# Designing a minibinder against a Bacillales cupin protein

The target is a cupin type-2 domain-containing protein from Bacillales.

Target sequence: MSTFLDVMGPRIQLLTELSENRDYSIMKAEVPPGVIVPVHSHGDRETFVVLSGELEAFTEDSWKAVKAGDTIDIPGNVKHAWRNSSNEIVTLLVVSTVRMGEFFNEIGRPVDTVPPGPPAPDVLQHFVEVAIAYGYWLGTPDDNASIGISLG

Starting minibinder sequence: MEENLTPEQKKLAEKLLKEMEEFVKKYPDENSGIIPKVAKDEEGEFLAIAIAYKNEKGEFEIRVSVKKLKR

The two are predicted to dock like this:
Amino acid sequence: MSTFLDVMGPRIQLLTELSENRDYSIMKAEVPPGVIVPVHSHGDRETFVVLSGELEAFTEDSWKAVKAGDTIDIPGNVKHAWRNSSNEIVTLLVVSTVRMGEFFNEIGRPVDTVPPGPPAPDVLQHFVEVAIAYGYWLGTPDDNASIGISLG
Amino acid sequence: MEENLTPEQKKLAEKLLKEMEEFVKKYPDENSGIIPKVAKDEEGEFLAIAIAYKNEKGEFEIRVSVKKLKR
Repeated sequence: MSTFLDVMGPRIQLLTELSENRDYSIMKAEVPPGVIVPVHSHGDRETFVVLSGELEAFTEDSWKAVKAGDTIDIPGNVKHAWRNSSNEIVTLLVVSTVRMGEFFNEIGRPVDTVPPGPPAPDVLQHFVEVAIAYGYWLGTPDDNASIGISLG
Repeated sequence: MEENLTPEQKKLAEKLLKEMEEFVKKYPDENSGIIPKVAKDEEGEFLAIAIAYKNEKGEFEIRVSVKKLKR
């Protein structure tokens, strides 16, 4: 089975075999305390089911708290962001496209290989290059500030 | 800055550098930032990226790069 991959803060474990399942990907996600996923969008629909904990989700125009048992279904090209303001890991089940899973495989690093602290500049650059090649939109500092995100 | 840049690529890279310099002043408490921009010139589509990050001393450094997009 696949290991957990660090994907710039959150961790993802692919639960479906992408070479065999060409219809969708299913992943387990962990969002450690204090982790923020900055505002972004992509054509890939993502459906999240919170398994444990409470996470803040931004979609469209507002932040909402989502907790264990809640489902968040984000259509393609809808801007979204996440933050874990709690002191506990939030776990989620994620269903998305095979392409989303391939993206995480390409930028993800096995969690036991990731040094502490912010990603090195080359890691950040690689993430941006791959995301843009996949056609993703990534928010600038002004975009994130406009929805109350600080990455500090 | 990337070497062998076309005038269009160099101009966009310089613009992103200046924009990122303004962002690090505006948001000094951030740990990182990115500004990606896709454009095209006579060589085709290209991606310019400015990234800001804090070095080992905790000071912001800015890297700007240009990458040609295939097809």

Every structure and binding effect described here is a computer prediction, not a measurement.

## 1. R63V

Binder residue R63, on strand 3, forms a salt bridge with target D122 and a hydrogen bond with target Q125. In predicted binding, is the R63V mutant an improvement or a regression over the starting design?

Result: A large regression, so the starting sequence remains the working design. The mutant cannot be placed reliably on the target. Valine is short and uncharged, and the loss of arginine's polar contacts is the likely cause.

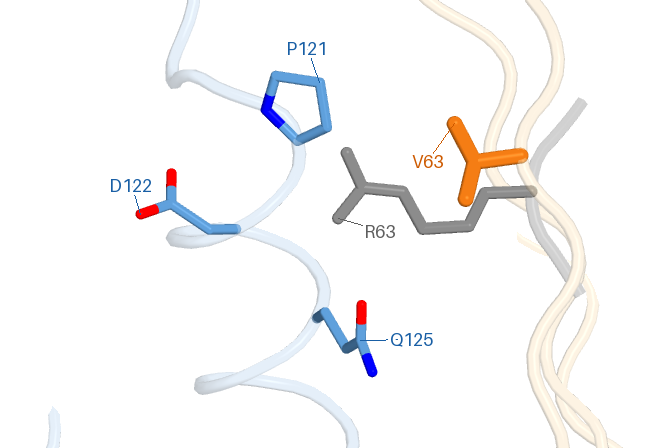
R63V beside target P121, D122 and Q125, with the old side chain gray, the new one orange and target residues blue. Dashes in these pictures mark polar contacts in a single prediction; a bond that most other predictions lack is treated as absent in the text.

## 2. D29G, I34P, L47Y and I51Y

The binder's loop residue D29 grazes target G152, and I34 on strand 1 rests against target L124, V128 and L138. On strand 2, L47 meets target E129 and I132, while I51 meets target P121 and L124. Is a mutant with D29G, I34P, L47Y and I51Y expected to bind worse?

Result: Yes, much worse. No dependable binding arrangement emerges, and this mutant alone cannot show which replacement is responsible.

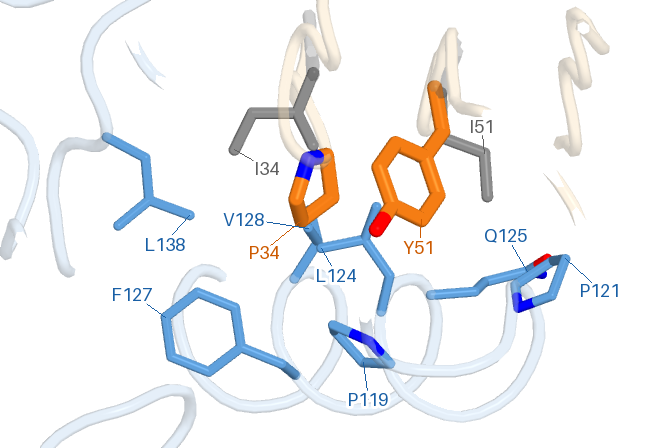
I34P and I51Y overlaid on the working design's pose, near target P121, L124, V128 and L138.

## 3. I34P

Binder I34 lies against a hydrophobic patch made of target L124, V128 and L138. What is the computed verdict on I34P alone?

Result: Unfavourable, with far weaker predicted binding. The binder's position on the target becomes uncertain. Proline lacks a backbone amide hydrogen and restricts backbone angles, so it probably distorts strand 1. This replacement could be enough to account for mutant 2.

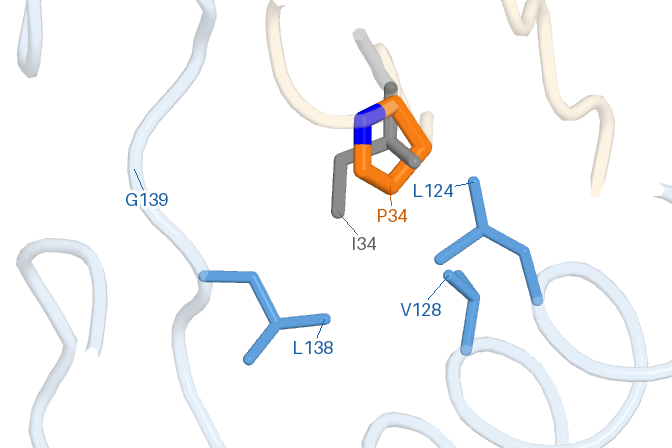
I34P with target L124, V128, L138 and G139.

## 4. I51V

From strand 2, binder I51 presses on P121 and L124 in a target helix. As modelled, would I51V leave this binder worse at holding the target, or better?

Result: Much worse, and no credible complex is obtained. Valine keeps isoleucine's branching but is one carbon smaller, which suggests that the packing here depends on the longer reach.

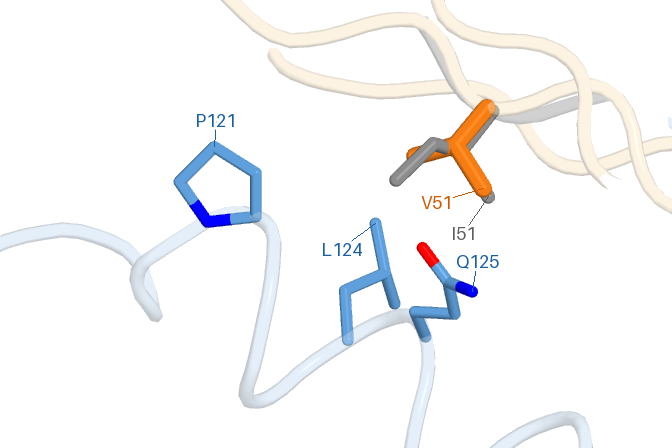
I51V superimposed on the working design's pose, with target P121, L124 and Q125.

## 5. S32F

Binder S32, on strand 1, only brushes target L124 and L151. Is it true that S32F would leave predicted binding unaffected?

Result: No, it drops sharply. The mutant has no well-defined place on the target. Light contact need not mean spare room, and a phenyl ring may be too bulky for the space serine occupies.

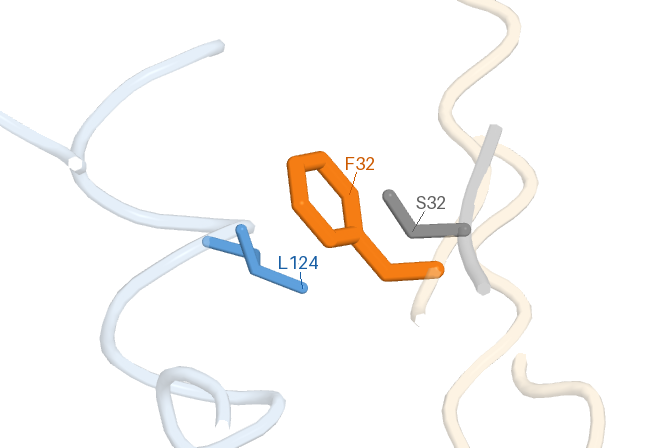
S32F next to target L124.

## 6. Y27K, D29T, E30I and P36M

In the binder's loop, Y27 lies against target P141, D142 and A145 and hydrogen-bonds to D142, while D29 skims target G152. Binder E30 hydrogen-bonds to target S150 and the L151 backbone, and P36 on strand 1 touches target I132. Could Y27K, D29T, E30I and P36M together boost predicted affinity?

Result: No, they likely reduce it greatly. No trustworthy bound structure results. Losing the loop's hydrogen bonds is a plausible cause, but the replacements cannot be judged separately.

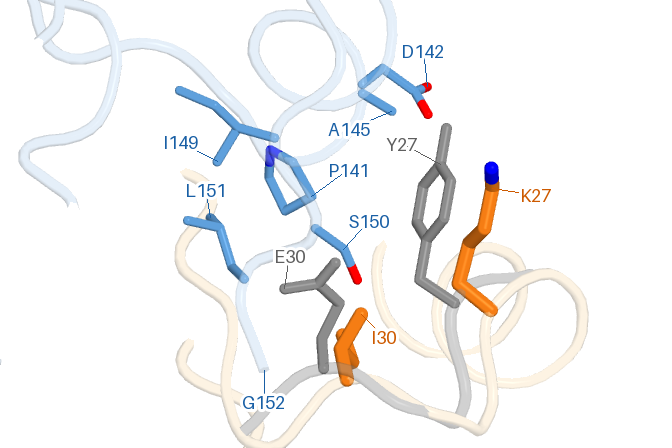
E30I and Y27K near target P141, D142, A145, S150 and L151.

## 7. P36L

The compact ring of binder P36 sits against target I132. In computed binding, is P36L alone an improvement or a regression over the working design?

Result: A large regression. How the mutant would sit on the target is unresolved. Leucine is bulkier and frees a backbone angle that proline fixes, so either crowding or a change in strand shape could be responsible.

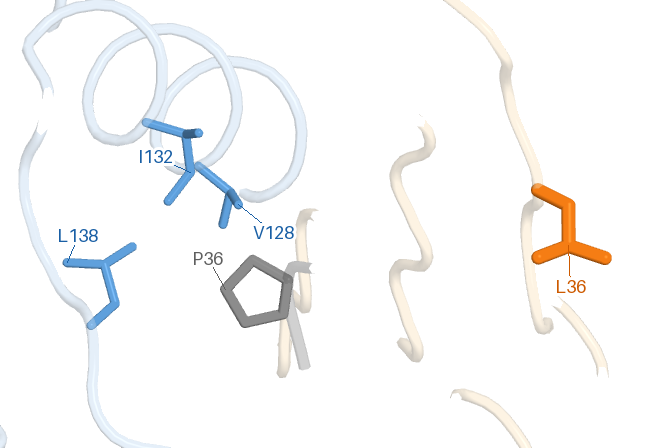
P36L overlaid on the working design's pose, beside target V128, I132 and L138.

## 8. G33L

Binder G33, on strand 1, has no side chain and makes only glancing contact with target P141. Is the G33L mutant predicted to bind worse?

Result: No, better, and G33L joins the working design. L33 packs against target P141, although binder Y27 stops packing against target D142 while keeping its hydrogen bond there. The gain probably comes from covering the nonpolar proline ring with a hydrophobic side chain.

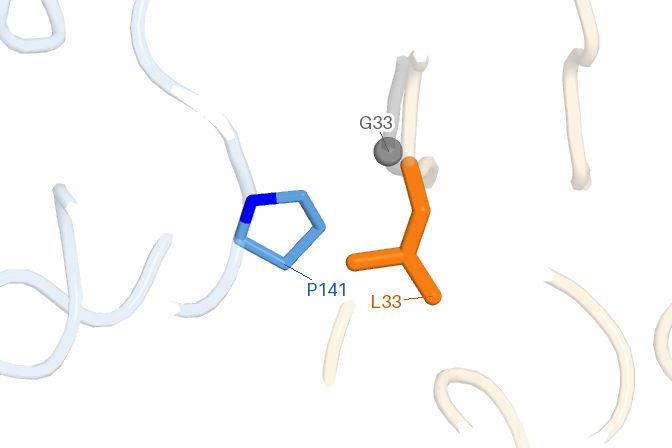
G33L with target P141.

## 9. F23A, N31V, L33F and K67R

Binder F23, in helix 1, contacts target P141 and D142, and binder L33 also meets P141. The binder's loop residue N31 hydrogen-bonds to the target's L151 backbone, and K67 on strand 3 forms a salt bridge with target E129. What is the verdict on combining F23A, N31V, L33F and K67R?

Result: Strongly unfavourable for predicted binding. The complex is too uncertain to read contacts from, and with replacements spread across the interface, none can be singled out.

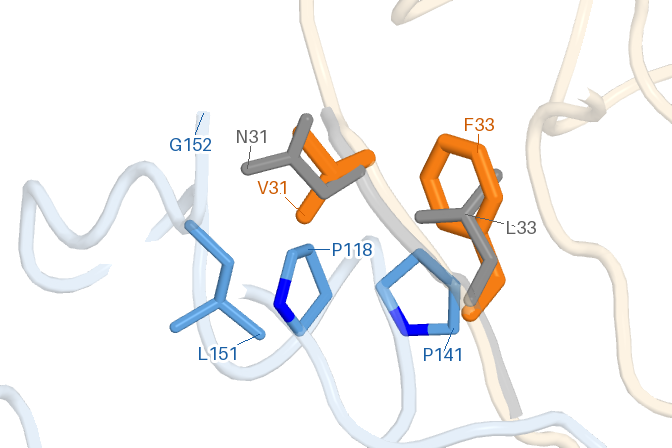
N31V and L33F with target P118, P141, L151 and G152.

## 10. I49V

In the working design, I49 on strand 2 leans on target V128. With I49V, would this binder be expected to do worse at binding the target, or better?

Result: Neither, and the replacement is not kept. V49 still reaches target V128, which may explain the tolerance, though binder R63 no longer packs against target P121. The same shortening is costly at binder position 51, so even a conservative replacement depends on its surroundings.

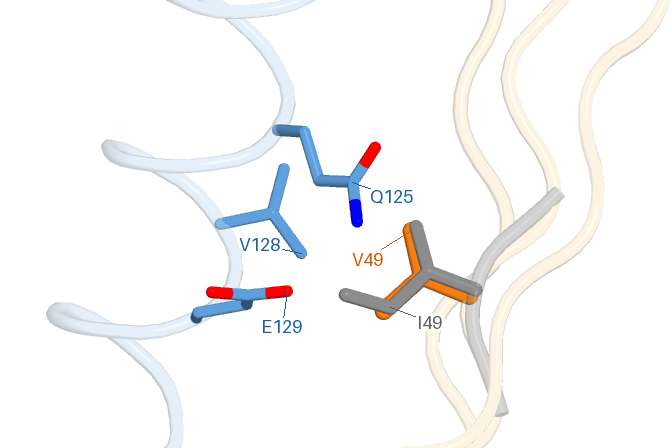
I49V beside target Q125, V128 and E129.

## 11. Y27H, E30T, P36F and K67H

Binder Y27 engages target P141, D142 and A145, while binder E30 hydrogen-bonds to target S150 and the backbone of L151 and G152. Binder P36 rests on target V128 and I132, and binder K67 pairs with target E129. Is it true that Y27H, E30T, P36F and K67H would leave computed binding unaffected?

Result: No, it falls steeply. The mutant finds no convincing fit. A bulky residue at position 36 recalls mutant 7, but the other replacements may contribute too.

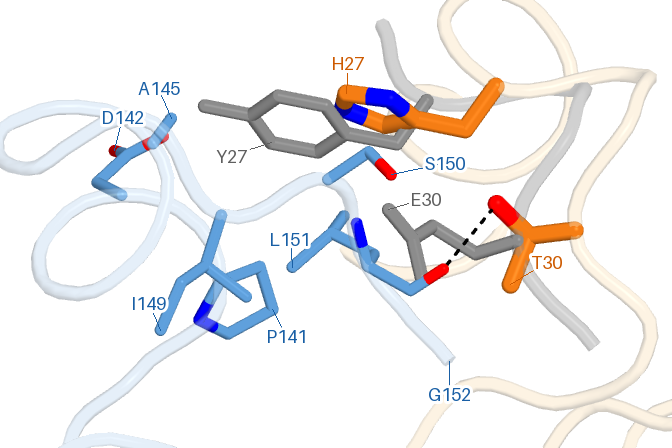
E30T and Y27H near target P141, D142, A145, S150 and L151.

## 12. E30Y, Y53F, R63W and K67N

Binder E30 holds the target's tail from S150 to G152, and Y53 on strand 2 touches target P121. Binder R63 and K67 form salt bridges with target D122 and E129, respectively. Could E30Y, Y53F, R63W and K67N raise the modelled affinity?

Result: No, they likely lower it by a wide margin. No reliable placement is found. Removing the positive partners of these acidic target residues is a reasonable suspect, in line with mutant 1, though it is not isolated here.

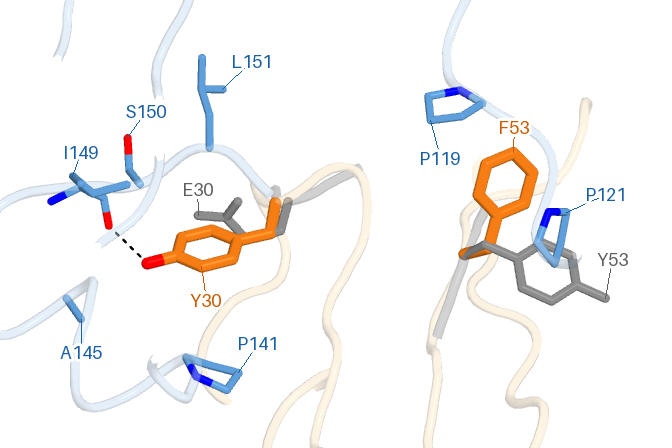
E30Y and Y53F with target P121, P141, A145, S150 and L151.

## 13. F23V

Binder F23 extends from helix 1 to target P141 and D142. Is F23V an improvement or a regression in predicted binding?

Result: Neither; it performs on par, and the working design keeps F23. V23 maintains the contact with target P141 but not with D142, suggesting that the aromatic ring adds little.

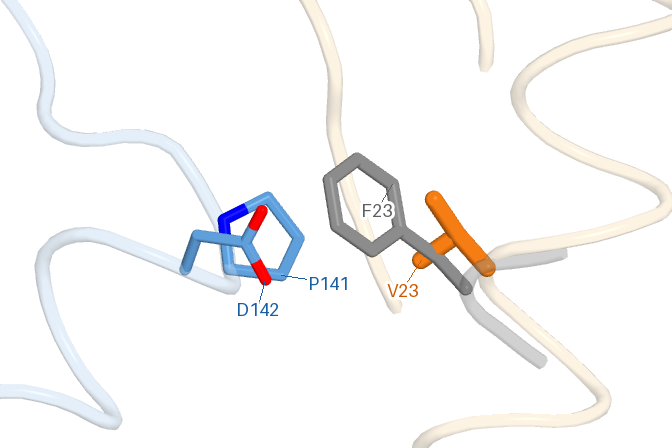
F23V beside target P141 and D142.

## 14. F23N, I34L, P36L and K67F

Binder F23 borders target P141 and D142. On the binder's strands, I34 meets target V128, P36 meets target V128 and I132, and K67 forms its salt bridge with target E129. Is a mutant carrying F23N, I34L, P36L and K67F expected to bind worse?

Result: Yes, far worse. Its bound orientation is unclear. P36L is damaging alone in the starting design and could suffice here, so little can be concluded about the other replacements.

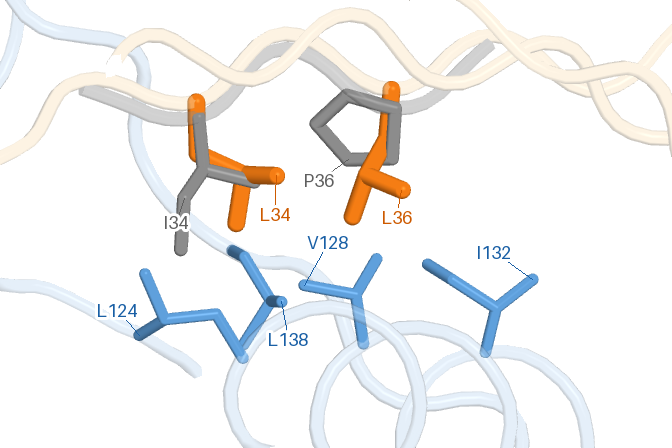
P36L and I34L laid onto the working design's pose, with target L124, V128, I132 and L138.

## 15. Y27S

The binder's loop residue Y27 packs against target P141 and A145 and hydrogen-bonds to target D142. What is the computed verdict on Y27S?

Result: Unfavourable, with much weaker predicted binding. S27 makes no lasting contact with the target, and binder E30 loses its hydrogen bond to target S150. Serine keeps a hydroxyl but lacks tyrosine's reach and flat surface, which probably also help position the rest of the loop.

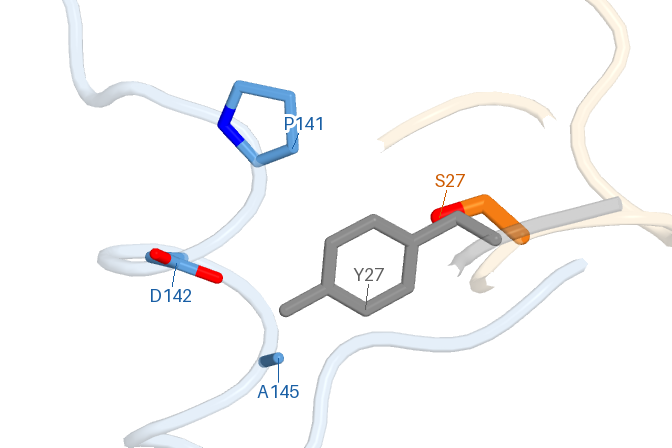
Y27S with target P141, D142 and A145.

## 16. E30W

Binder E30 lies along target S150 and L151, hydrogen-bonding to S150 and to the backbone of target L151 and G152. Would a binder carrying E30W be predicted to grip the target worse, or better?

Result: Much better, and E30W joins G33L in the working design. W30 packs against target P141, A145, S150 and L151 and still hydrogen-bonds to S150, though glutamate's bonds to the target backbone are gone. Binder N31 gains a backbone-to-backbone hydrogen bond with target L151, while binder R63 loses its packing against target P121.

The broad indole ring probably bridges the target's short helix and its tail, steadying the binder's loop. Isoleucine, threonine and tyrosine appear here only alongside other replacements, so their own effects are unknown.

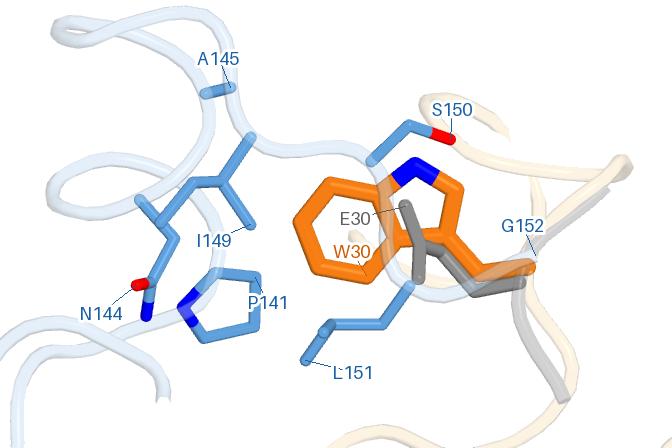
E30W among target P141, N144, A145, S150 and L151.

## 17. I34V

In the working design, I34 sits against target L124 and V128. Is it true that I34V would leave modelled binding unaffected?

Result: Yes, essentially unaffected, and the working design stays as it is. V34 touches the same target residues. Unlike proline, valine is well suited to a strand, so backbone shape seems to matter more here than a small loss of bulk.

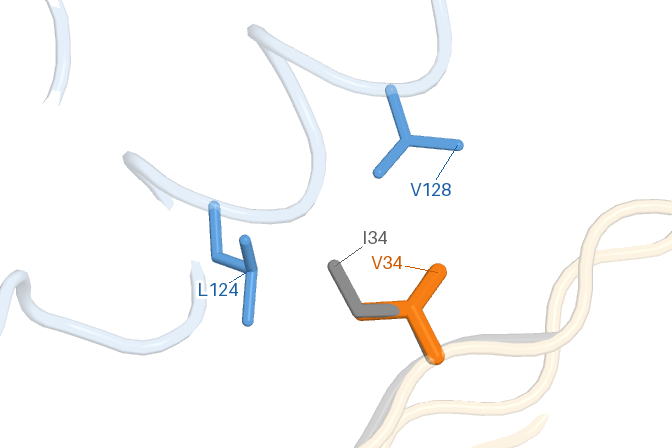
I34V beside target L124 and V128.

## 18. F23S

Binder F23 still rests on target P141 and D142. Could F23S boost the predicted affinity?

Result: No, it likely stays level, and the working design is unchanged. S23 only grazes target P141, but binder I35 now packs against that proline, while binder P36 loses contact with target V128. With binder Y27, W30 and L33 also covering P141, the phenyl ring is probably redundant.

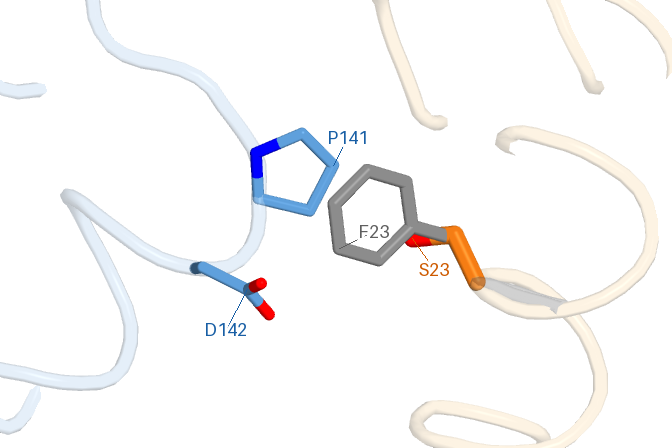
F23S with target P141 and D142.

## 19. F23S, I34V, K37E and L47Y

Binder F23 contacts target P141 and D142, and binder I34 contacts target L124 and V128. K37, on the binder's strand 1, has no consistent target partner, while L47 on strand 2 meets target E129 and I132. In predicted binding, is combining F23S, I34V, K37E and L47Y an improvement or a regression?

Result: An improvement, and all four replacements are kept. V34 and Y47 retain their predecessors' partners, S23 brushes target P141, and E37 forms no stable contact. Binder I35 gains packing with target P141 and binder I49 with target I132, while binder P36 loses target V128.

F23S and I34V are each neutral alone, so the gain may come from L47Y, K37E or the combination. The contacts do not settle which.

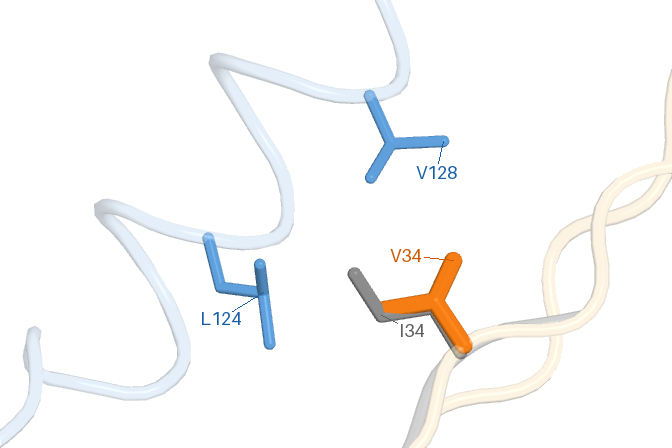
I34V in the combined mutant, with target L124 and V128.

## The final design

The best design overall is mutant 19, which carries F23S, E30W, G33L, I34V, K37E and L47Y. It is predicted to bind far better than the starting design, and its interface is modelled with confidence.

Final sequence: MEENLTPEQKKLAEKLLKEMEESVKKYPDWNSLVIPEVAKDEEGEFYAIAIAYKNEKGEFEIRVSVKKLKR

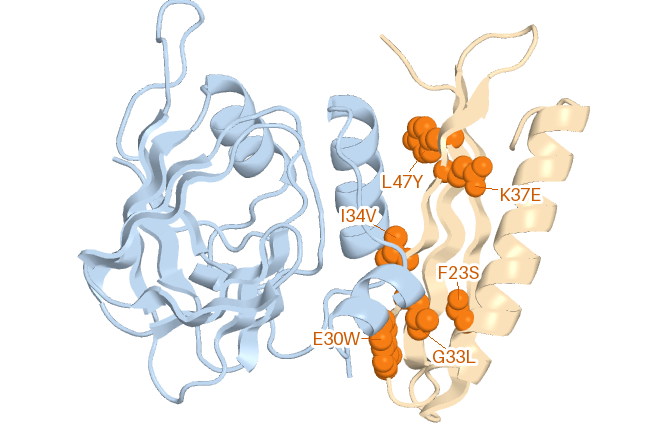
The whole final complex, with the target pale blue, the binder pale orange and side chains that differ from the start as orange spheres.

## What this target wants from a binder

Around target P141, A145 and the tail at S150 and L151, the predictions favour aromatic and hydrophobic cover: tyrosine at binder position 27, tryptophan at 30 and leucine at 33. Polar links border this patch, from binder K26 and Y27 to target D142 and from the backbone of binder N31 to target L151.

Along the target helix from P121 to I132, they favour closely fitted nonpolar residues on the binder's strands: isoleucine or valine at 34 and 49, proline at 36 and isoleucine at 51. Arginine is favoured at binder position 63, opposite target D122. The final design also sets K67 against target E129 and Y47 against target E129 and I132, though neither position is tested alone. Binder position 23 is permissive, accepting phenylalanine, valine or serine.

The predictions argue against shrinking binder Y27, I51 or R63, putting proline at 34, or adding bulk at 32 or 36.